The target was a BON domain-containing protein from the Terrabacteria group.

Target sequence: MTYQIQVQGRLDEDWSDWFSGMTVTFESGVTTLTGPVADQAALRGILTRIWDLNLTLLSVTRGGAL

Starting nanobody sequence: QVQLVESGGGLVQAGGSLRLSCVVSGSVTSVHAMGWYRQAPGKQRELVAAILRSGKIIYVDSVKGRFTISKDNAKKTVYLQMNSLKPEDTADYFCNLDLDNYYGDRVWGQGTQVTVSS

Modelled complex:
């Protein structure tokens, strides 16, 4: 299941491994994490790592949810 | 049972340096990361630097070029060398193991206070 998770602020691709290999892109003040997230426990882990950086969560979107 | 003990904190003048140590006791077989976090009064705890399982080192932008994380596997110790300290670095500093298990368990030390005077 692919997720897109957006946070306020800049992270570059060096942070991909911190987020379990998710793709990290940055545009216009917003960082997007994109990639497979296996289940809700894995999602909680990614969110915890976002909060470890004291980042503001903007959105969480599952792939195929339009 | 894994325990983490930090040391090396103290009061230091802006521009000064400190070296924090974290001794790990017990057996740890699977971690996502080993690292240092900090918590300033009234703020939530945040990552400072980490060594990932692959050996890759990451730093938050506010400390890049000033702080260096390292480890000594023989002594089971993780270090944080803090140079060019600023008043905004004032915080309790915590050593952490981020375990790579289903529950995302973390092991924390008791913390060591760093105070940077202007």
């Amino acid at each position: 299941m692919t997720y897109q998770i957006q946070v306020q602020g800049r992270l570059d691709e060096d942070w991909s491994d911190w987020f379990s290999g998710m793709t990290v892109t940055f545009e216009s003040g917003v960082t997007t994490l994109t990639g497979p997230v296996a289940d809700q426990a894995a999602l909680r882990g990614i969110l915890t790592r976002i909060w470890d950086l004291n980042l503001t969560l903007l959105s969480v979107t599952r792939g195929g949810a339009l | 049972q894994v325990q983490l003990v930090e040391s090396g904190g103290g009061l230091v003048q802006a521009g000064g340096s400190l070296r924090l140590s974290c001794v790990v006791s017990g057996s740890v077989t699977s971690v996502h990361a080993m690292g240092w976090y900090r918590q300033a009064p009234g703020k939530q705890r945040e990552l400072v630097a980490a060594i990932l399982r692959s050996g890759k080192i990451i730093y938050v932008d506010s400390v890049k070029g000033r702080f260096t994380i390292s480890k000594d596997n023989a002594k089971k110790t993780v270090y944080l060398q803090m140079n060019s300290l600023k008043p905004e670095d004032t915080a309790d500093y915590f050593c952490n193991l981020d375990l790579d298990n289903y529950y995302g368990d973390r092991v924390w030390g008791q913390g060591t206070q760093v105070t940077v005077s202007s």

Structures and binding changes were computed rather than measured, each change reflecting how a prediction model judged that variant's interface.

The starting nanobody served as the template for a mutant that changed leucine 52 to tyrosine in CDR2 and aspartate 98 to glycine in CDR3. Leu52 had rested against target Asp17 and Trp18, while Asp98 had formed a salt bridge with target Arg49. The predicted effect was negative, so the template was kept. No reliable binding geometry emerged, but glycine could not have preserved the charge pair.

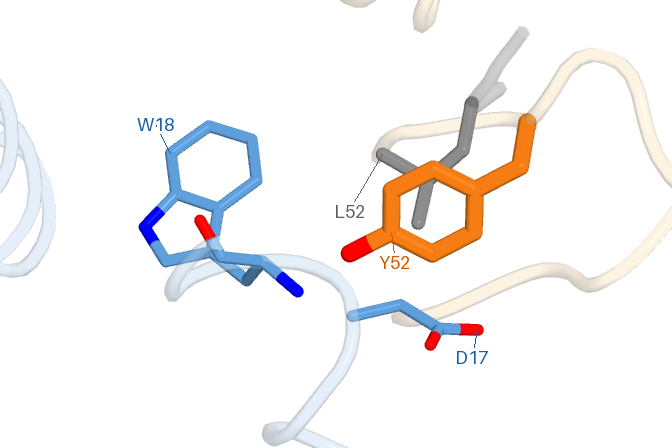
Binder leucine 52 (gray) to tyrosine (orange), beside target Asp17 and Trp18 (blue). Throughout, dashed lines are the polar contacts of just the one model drawn; some don't hold up in repeat predictions, and the text doesn't count them.

The next mutant combined leucine 52 to isoleucine with two CDR3 mutations, glycine 104 to asparagine and arginine 106 to asparagine. Gly104 had no regular partner, whereas Arg106 had paired with target Asp52 while lying near the like-charged target Arg49. Predicted affinity decreased. The new contacts were uncertain; losing the salt bridge may have outweighed any relief from repulsion.

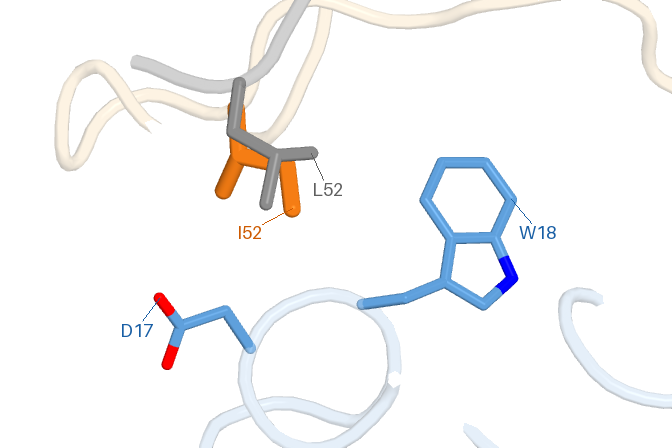
Binder leucine 52 to isoleucine, with target Asp17 and Trp18.

Histidine 32 to tyrosine, in CDR1, came with lysine 56 to leucine, in CDR2. His32 had touched target Trp18 and Arg49, hydrogen-bonding to the Trp18 backbone. Lys56 had made a salt bridge to target Asp17 and a hydrogen bond to the backbone of target Asp14. The pair was predicted to impair binding. The complex was poorly defined, though leucine's side chain could supply neither of lysine's polar interactions.

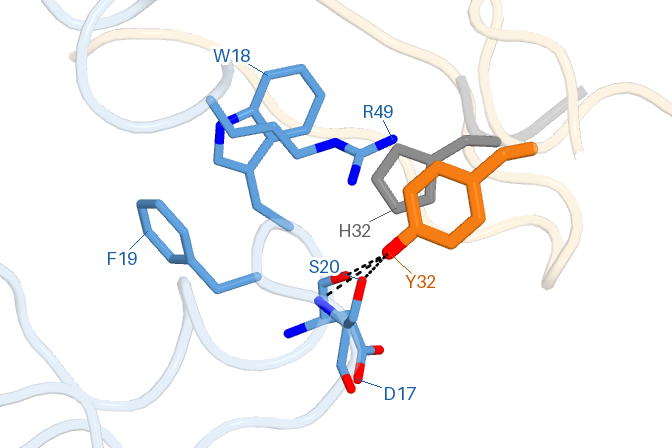
Binder histidine 32 to tyrosine, near target Trp18 and Arg49.

Lysine 56 to leucine was then paired with aspartate 98 to asparagine, altering the partners of target Asp17 and Arg49. Predicted affinity fell, and the nanobody could not be placed reliably. Neutralizing both side chains probably cost attraction to their oppositely charged partners.

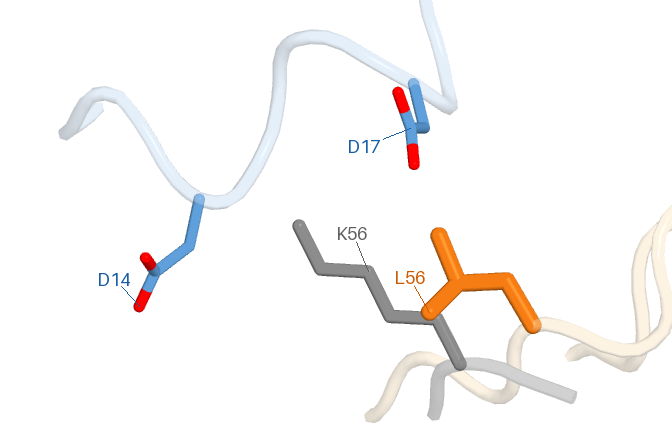
Binder lysine 56 to leucine, beside target Asp14 and Asp17.

Aspartate 98 to asparagine next accompanied alanine 33 to glycine, at a CDR1 position that had grazed target Trp18. This had a negative predicted effect, with no dependable contacts. Asparagine kept aspartate's shape without its charge, and glycine may have loosened the loop.

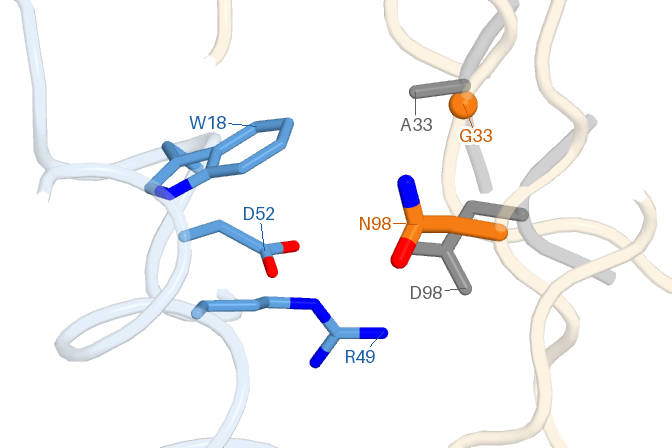
Binder aspartate 98 to asparagine and alanine 33 to glycine, with target Trp18, Arg49 and Asp52.

Within CDR2, alanine 50 to isoleucine was joined by leucine 52 to arginine. Ala50 had just reached target Trp18, on which Leu52 also lay. Predicted affinity decreased sharply. The resulting arrangement was unclear, but added bulk and charge may have disturbed the fit around the indole ring.

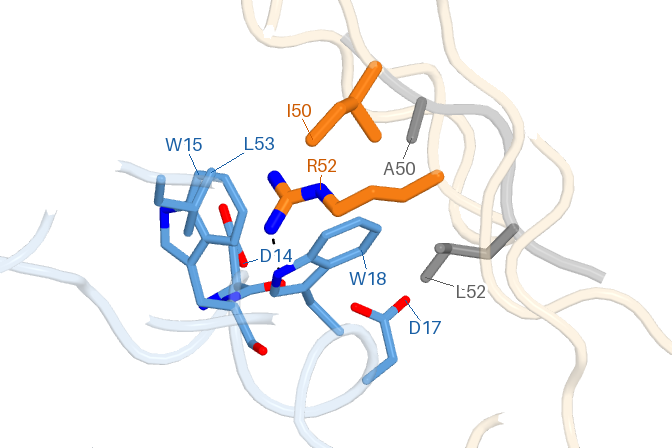
Binder leucine 52 to arginine and alanine 50 to isoleucine, near target Trp15, Asp17 and Trp18.

Histidine 32 to arginine and arginine 106 to asparagine replaced a neighbor of target Trp18 and Arg49 and a partner of target Asp52. The mutations were predicted to impair binding and left the orientation unsettled. Plausibly, the binder's Arg32 repelled target Arg49, compounding the loss of a salt bridge.

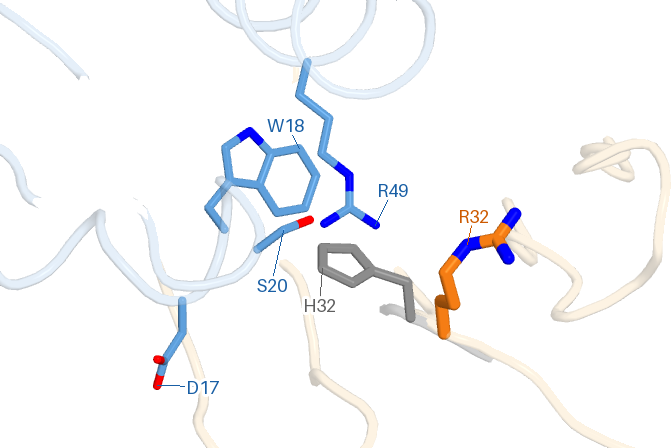
Binder histidine 32 to arginine, with target Trp18 and Arg49.

Another CDR2 mutant carried lysine 56 to asparagine and isoleucine 58 to tryptophan. Lys56 had engaged target Asp14 and Asp17, and Ile58 had nestled against target Trp15 and Trp18. The predicted effect was negative. No clear structure showed why, although asparagine lacked the charge and tryptophan may have crowded the target's rings.

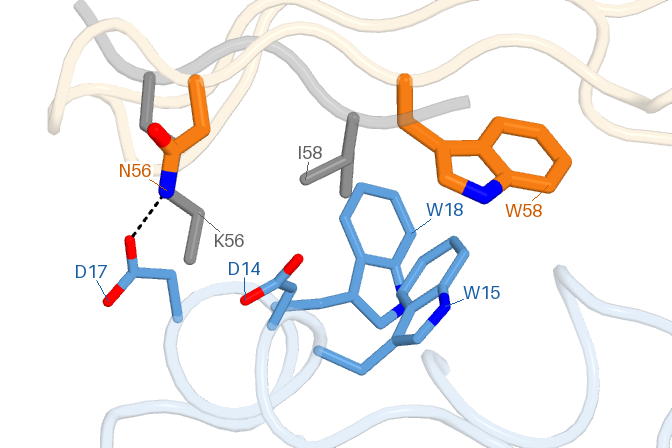
Binder isoleucine 58 to tryptophan and lysine 56 to asparagine, among target Asp14, Trp15, Asp17 and Trp18.

Isoleucine 58 to proline was tried with tyrosine 102 to isoleucine, at a CDR3 position that had touched target Ala41. Predicted affinity was essentially unchanged, and the template stayed. Pro58 retained target Trp15 but lost Trp18, while Ile102 met target Ala42, Gly45, Ile46 and Arg49. Binder Ser54 gained a hydrogen bond to target Asp17, but those from Lys56 to target Asp14 and from Tyr103 to target Arg44 disappeared. Gains and losses apparently balanced.

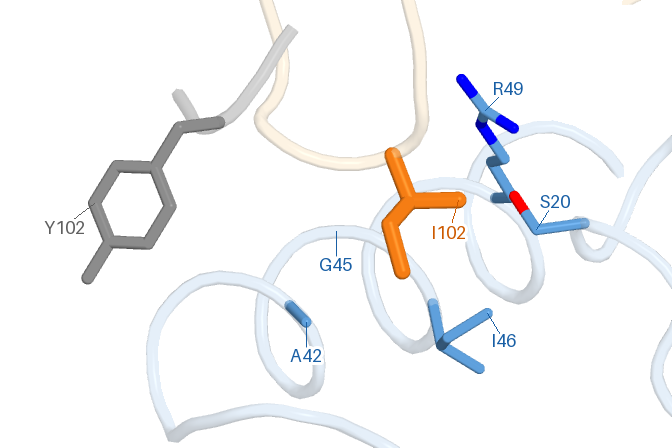
Binder tyrosine 102 to isoleucine near target Ala42, Gly45, Ile46 and Arg49, with the old binder overlaid on the new pose.

A triple mutant introduced histidine 32 to tyrosine, lysine 56 to arginine and arginine 106 to histidine, replacing polar partners of target Trp18, Asp17 and Asp52, respectively. Its predicted effect was strongly negative, and its contacts could not be assigned. Position 56 remained positive, but a mostly neutral histidine probably could not sustain the salt bridge at 106.

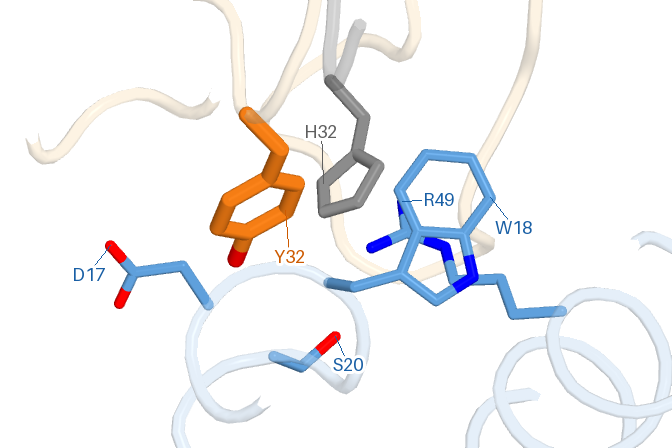
Binder histidine 32 to tyrosine, beside target Asp17, Trp18, Ser20 and Arg49.

Alanine 50 to tyrosine, aspartate 98 to valine and tyrosine 103 to tryptophan followed. The first two sites had faced target Trp18 and Arg49; Tyr103, in CDR3, had hydrogen-bonded through its backbone to target Arg44. Together they were predicted to impair binding severely. With the geometry unresolved, crowding at 50 and the missing charge at 98 were possible causes.

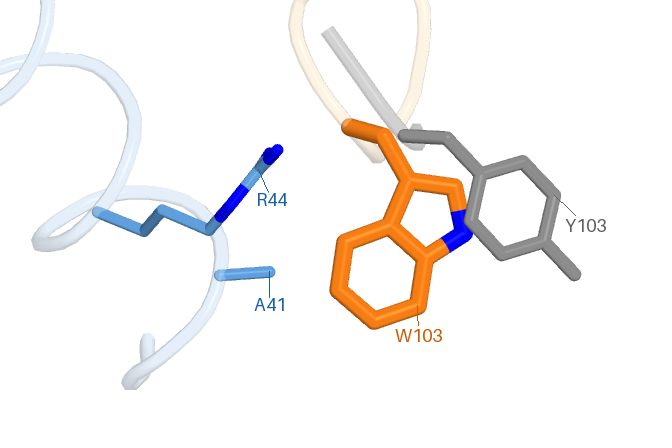
Binder tyrosine 103 to tryptophan, with target Ala41 and Arg44.

Leucine 52 to alanine, lysine 56 to tyrosine and arginine 106 to leucine altered a contact with target Trp18 and the partners of target Asp17 and Asp52. Predicted affinity dropped steeply, and no trustworthy complex resulted. Removing both positive charges while shortening the leucine likely weakened electrostatic and nonpolar interactions together.

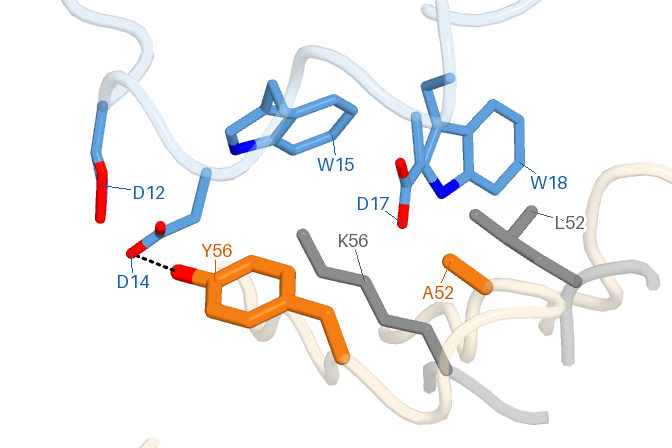
Binder lysine 56 to tyrosine and leucine 52 to alanine, near target Asp14, Asp17 and Trp18.

Histidine 32 to tryptophan and leucine 52 to lysine, both bordering target Trp18, were combined with arginine 106 to asparagine, opposite target Asp52. A large decrease in predicted affinity followed. The binding mode was uncertain, but a bigger ring and a new charge may have fitted poorly around Trp18, on top of the lost salt bridge.

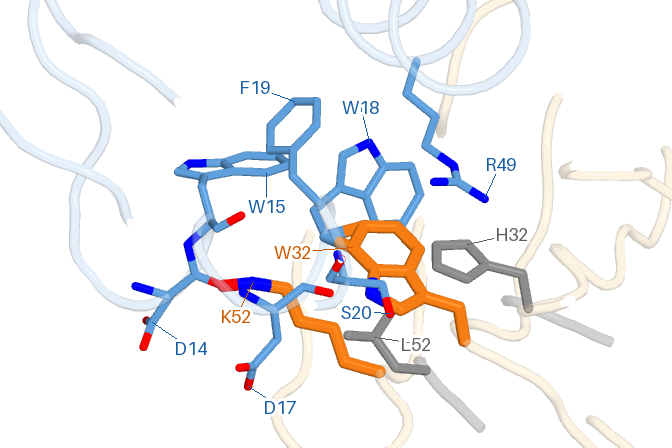
Binder histidine 32 to tryptophan and leucine 52 to lysine, around target Asp17, Trp18 and Arg49.

The next mutant contained leucine 52 to glutamate, tyrosine 59 to isoleucine and aspartate 98 to glutamate. Tyr59, in CDR2, had only brushed target Trp15. The predicted effect was markedly negative. Although no contacts could be trusted, binder Glu52 might have repelled target Asp17, and the longer acid at 98 might have aligned poorly with target Arg49.

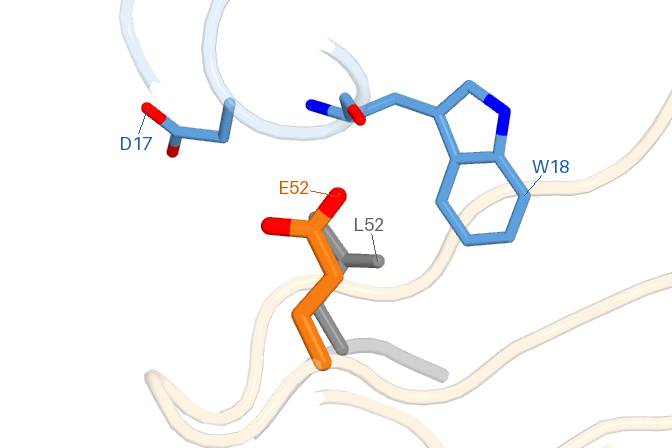
Binder leucine 52 to glutamate, beside target Asp17 and Trp18.

In CDR3, tyrosine 103 to histidine and arginine 106 to isoleucine changed the partners of target Arg44 and Asp52. This mutant was predicted to impair binding, and its placement was ambiguous. Since Tyr103 had bonded through its backbone, the missing arginine charge seemed the simpler explanation.

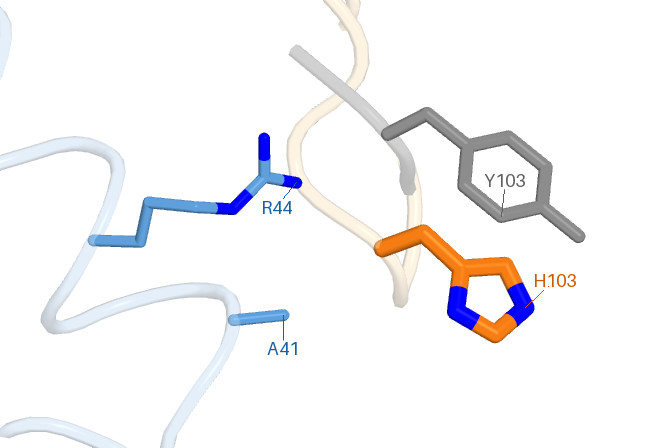
Binder tyrosine 103 to histidine, near target Ala41 and Arg44.

Isoleucine 58 to glycine and aspartate 98 to serine shortened side chains that had met the target's Trp15 and Trp18 and its Arg49, respectively. Predicted affinity decreased, without a well-defined interface. Glycine presumably left the tryptophans less covered, while serine offered the arginine no countercharge.

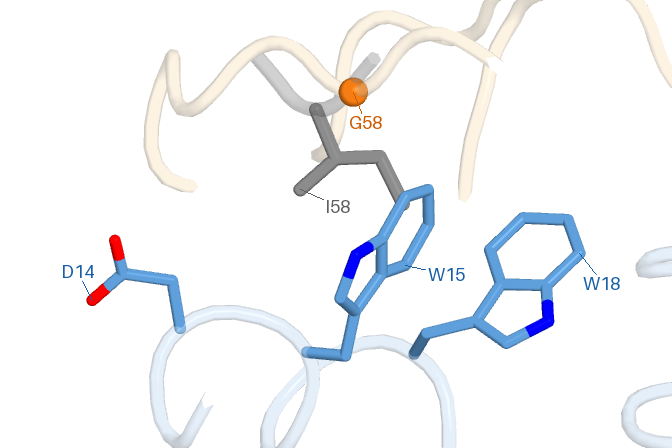
Binder isoleucine 58 to glycine, with target Asp14, Trp15 and Trp18.

Alanine 33 to threonine, isoleucine 58 to leucine and tyrosine 102 to phenylalanine came together. Ala33 had skimmed target Trp18, Ile58 had contacted target Trp15 and Trp18, and Tyr102 had touched target Ala41. The combination was predicted to improve binding greatly and became the template.

Thr33 lightly touched target Trp18 and Arg49, and Leu58 added target Asp14 while keeping both tryptophans. Phe102 lay across target Ser20, Ala42, Gly45, Ile46 and Arg49. Binder Ala50 settled against target Trp18, although His32 and Tyr103 lost their hydrogen bonds and His32 left target Arg49. Broader packing with the salt bridges intact probably explained the gain, but no single mutation could be credited.

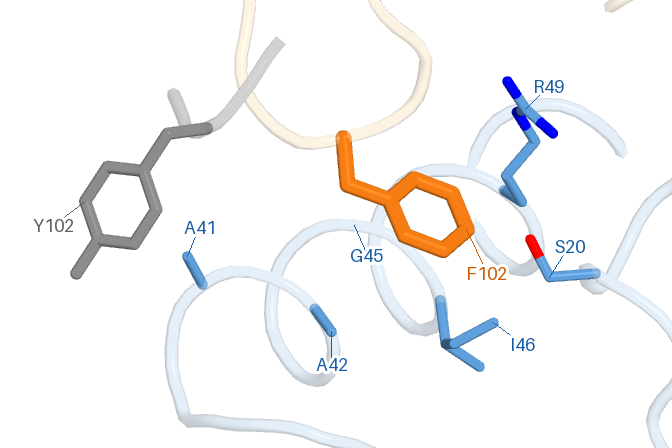
Binder tyrosine 102 to phenylalanine near target Ser20, Ala42, Gly45, Ile46 and Arg49, with the old binder overlaid on the new pose.

This template received lysine 56 to glutamine, phenylalanine 102 to methionine and arginine 106 to lysine. The old residues had engaged target Asp14 and Asp17, the helix around target Gly45, and target Asp52, respectively. Predicted affinity decreased greatly, and the mutations were dropped. Lys106 kept its salt bridge, but Gln56 retained only the hydrogen bond to target Asp14, Met102 merely grazed target Ala41, and binder Val60 lost contact with target Trp15. The lost charge pair and reduced packing were the likely causes.

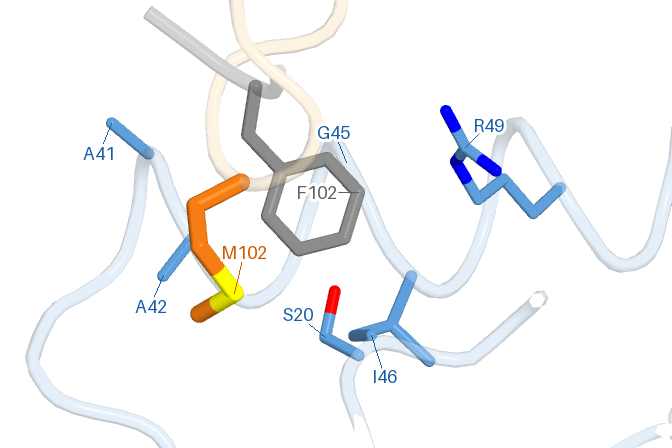
Binder phenylalanine 102 to methionine, with target Ala41, Ala42, Gly45 and Arg49.

On the same template, phenylalanine 102 to tyrosine accompanied glycine 104 to serine. Phe102 had covered the target helix from Ala42 to Arg49, whereas Gly104 had made no lasting contact. The predicted effect was positive, and both mutations were kept. Tyr102 rested on target Ala41 and Ala42, Ser104 just reached target Arg44, and binder Tyr103 moved from target Ala41 to Gly45 and Arg49. The loop seemingly rearranged to share the helix between two rings, though neither mutation was tested alone.

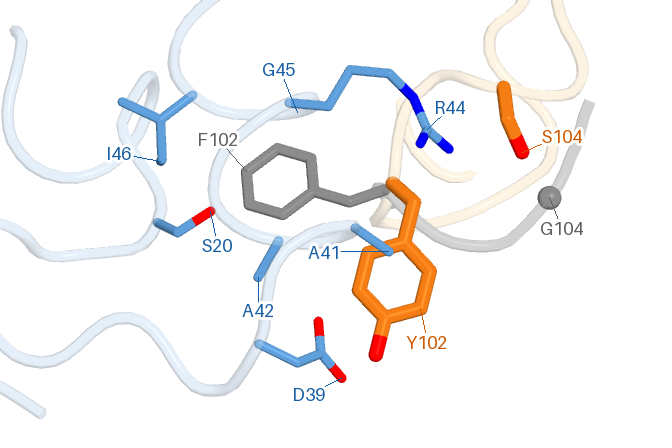
Binder phenylalanine 102 to tyrosine and glycine 104 to serine, near target Ala41, Ala42, Arg44 and Gly45.

This mutant was the best overall, with predicted affinity far above that of the starting nanobody. It carried alanine 33 to threonine, isoleucine 58 to leucine and glycine 104 to serine, position 102 having returned to tyrosine.

Final sequence: QVQLVESGGGLVQAGGSLRLSCVVSGSVTSVHTMGWYRQAPGKQRELVAAILRSGKILYVDSVKGRFTISKDNAKKTVYLQMNSLKPEDTADYFCNLDLDNYYSDRVWGQGTQVTVSS

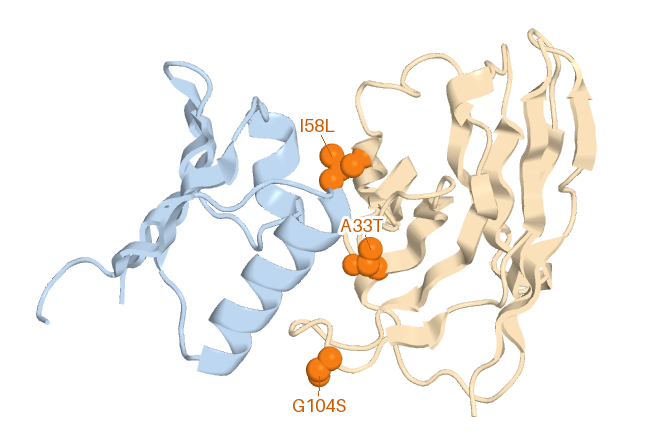
The final complex, with the target pale blue, the binder pale orange and side chains differing from the start as orange spheres.

The predictions favored a binder that surrounded target Trp15 and Trp18 with small or medium aliphatic side chains: Leu47, Ala50, Leu52, Leu58 and Val60 in the confidently modelled final complex. They also favored complementary charges, with binder Lys56 opposite target Asp17, Asp98 opposite target Arg49, and Arg106 opposite target Asp52. Hydrogen bonds ran from binder Thr33 to target Arg49, and from framework Tyr37 and the Leu47 backbone to target Asp52. Aromatic rings at binder positions 102 and 103 covered the target helix, where Ala41, Ala42 and Gly45 probably left room for a close approach.

The predictions disfavored mutants that removed a salt bridge, put bulky residues at binder position 50, replaced binder His32 or Leu52, or placed glycine or tryptophan at 58. Because these mutations always came in combinations, their individual costs remained uncertain. The predicted gains came from modest changes in shape that left the charge pairs in place.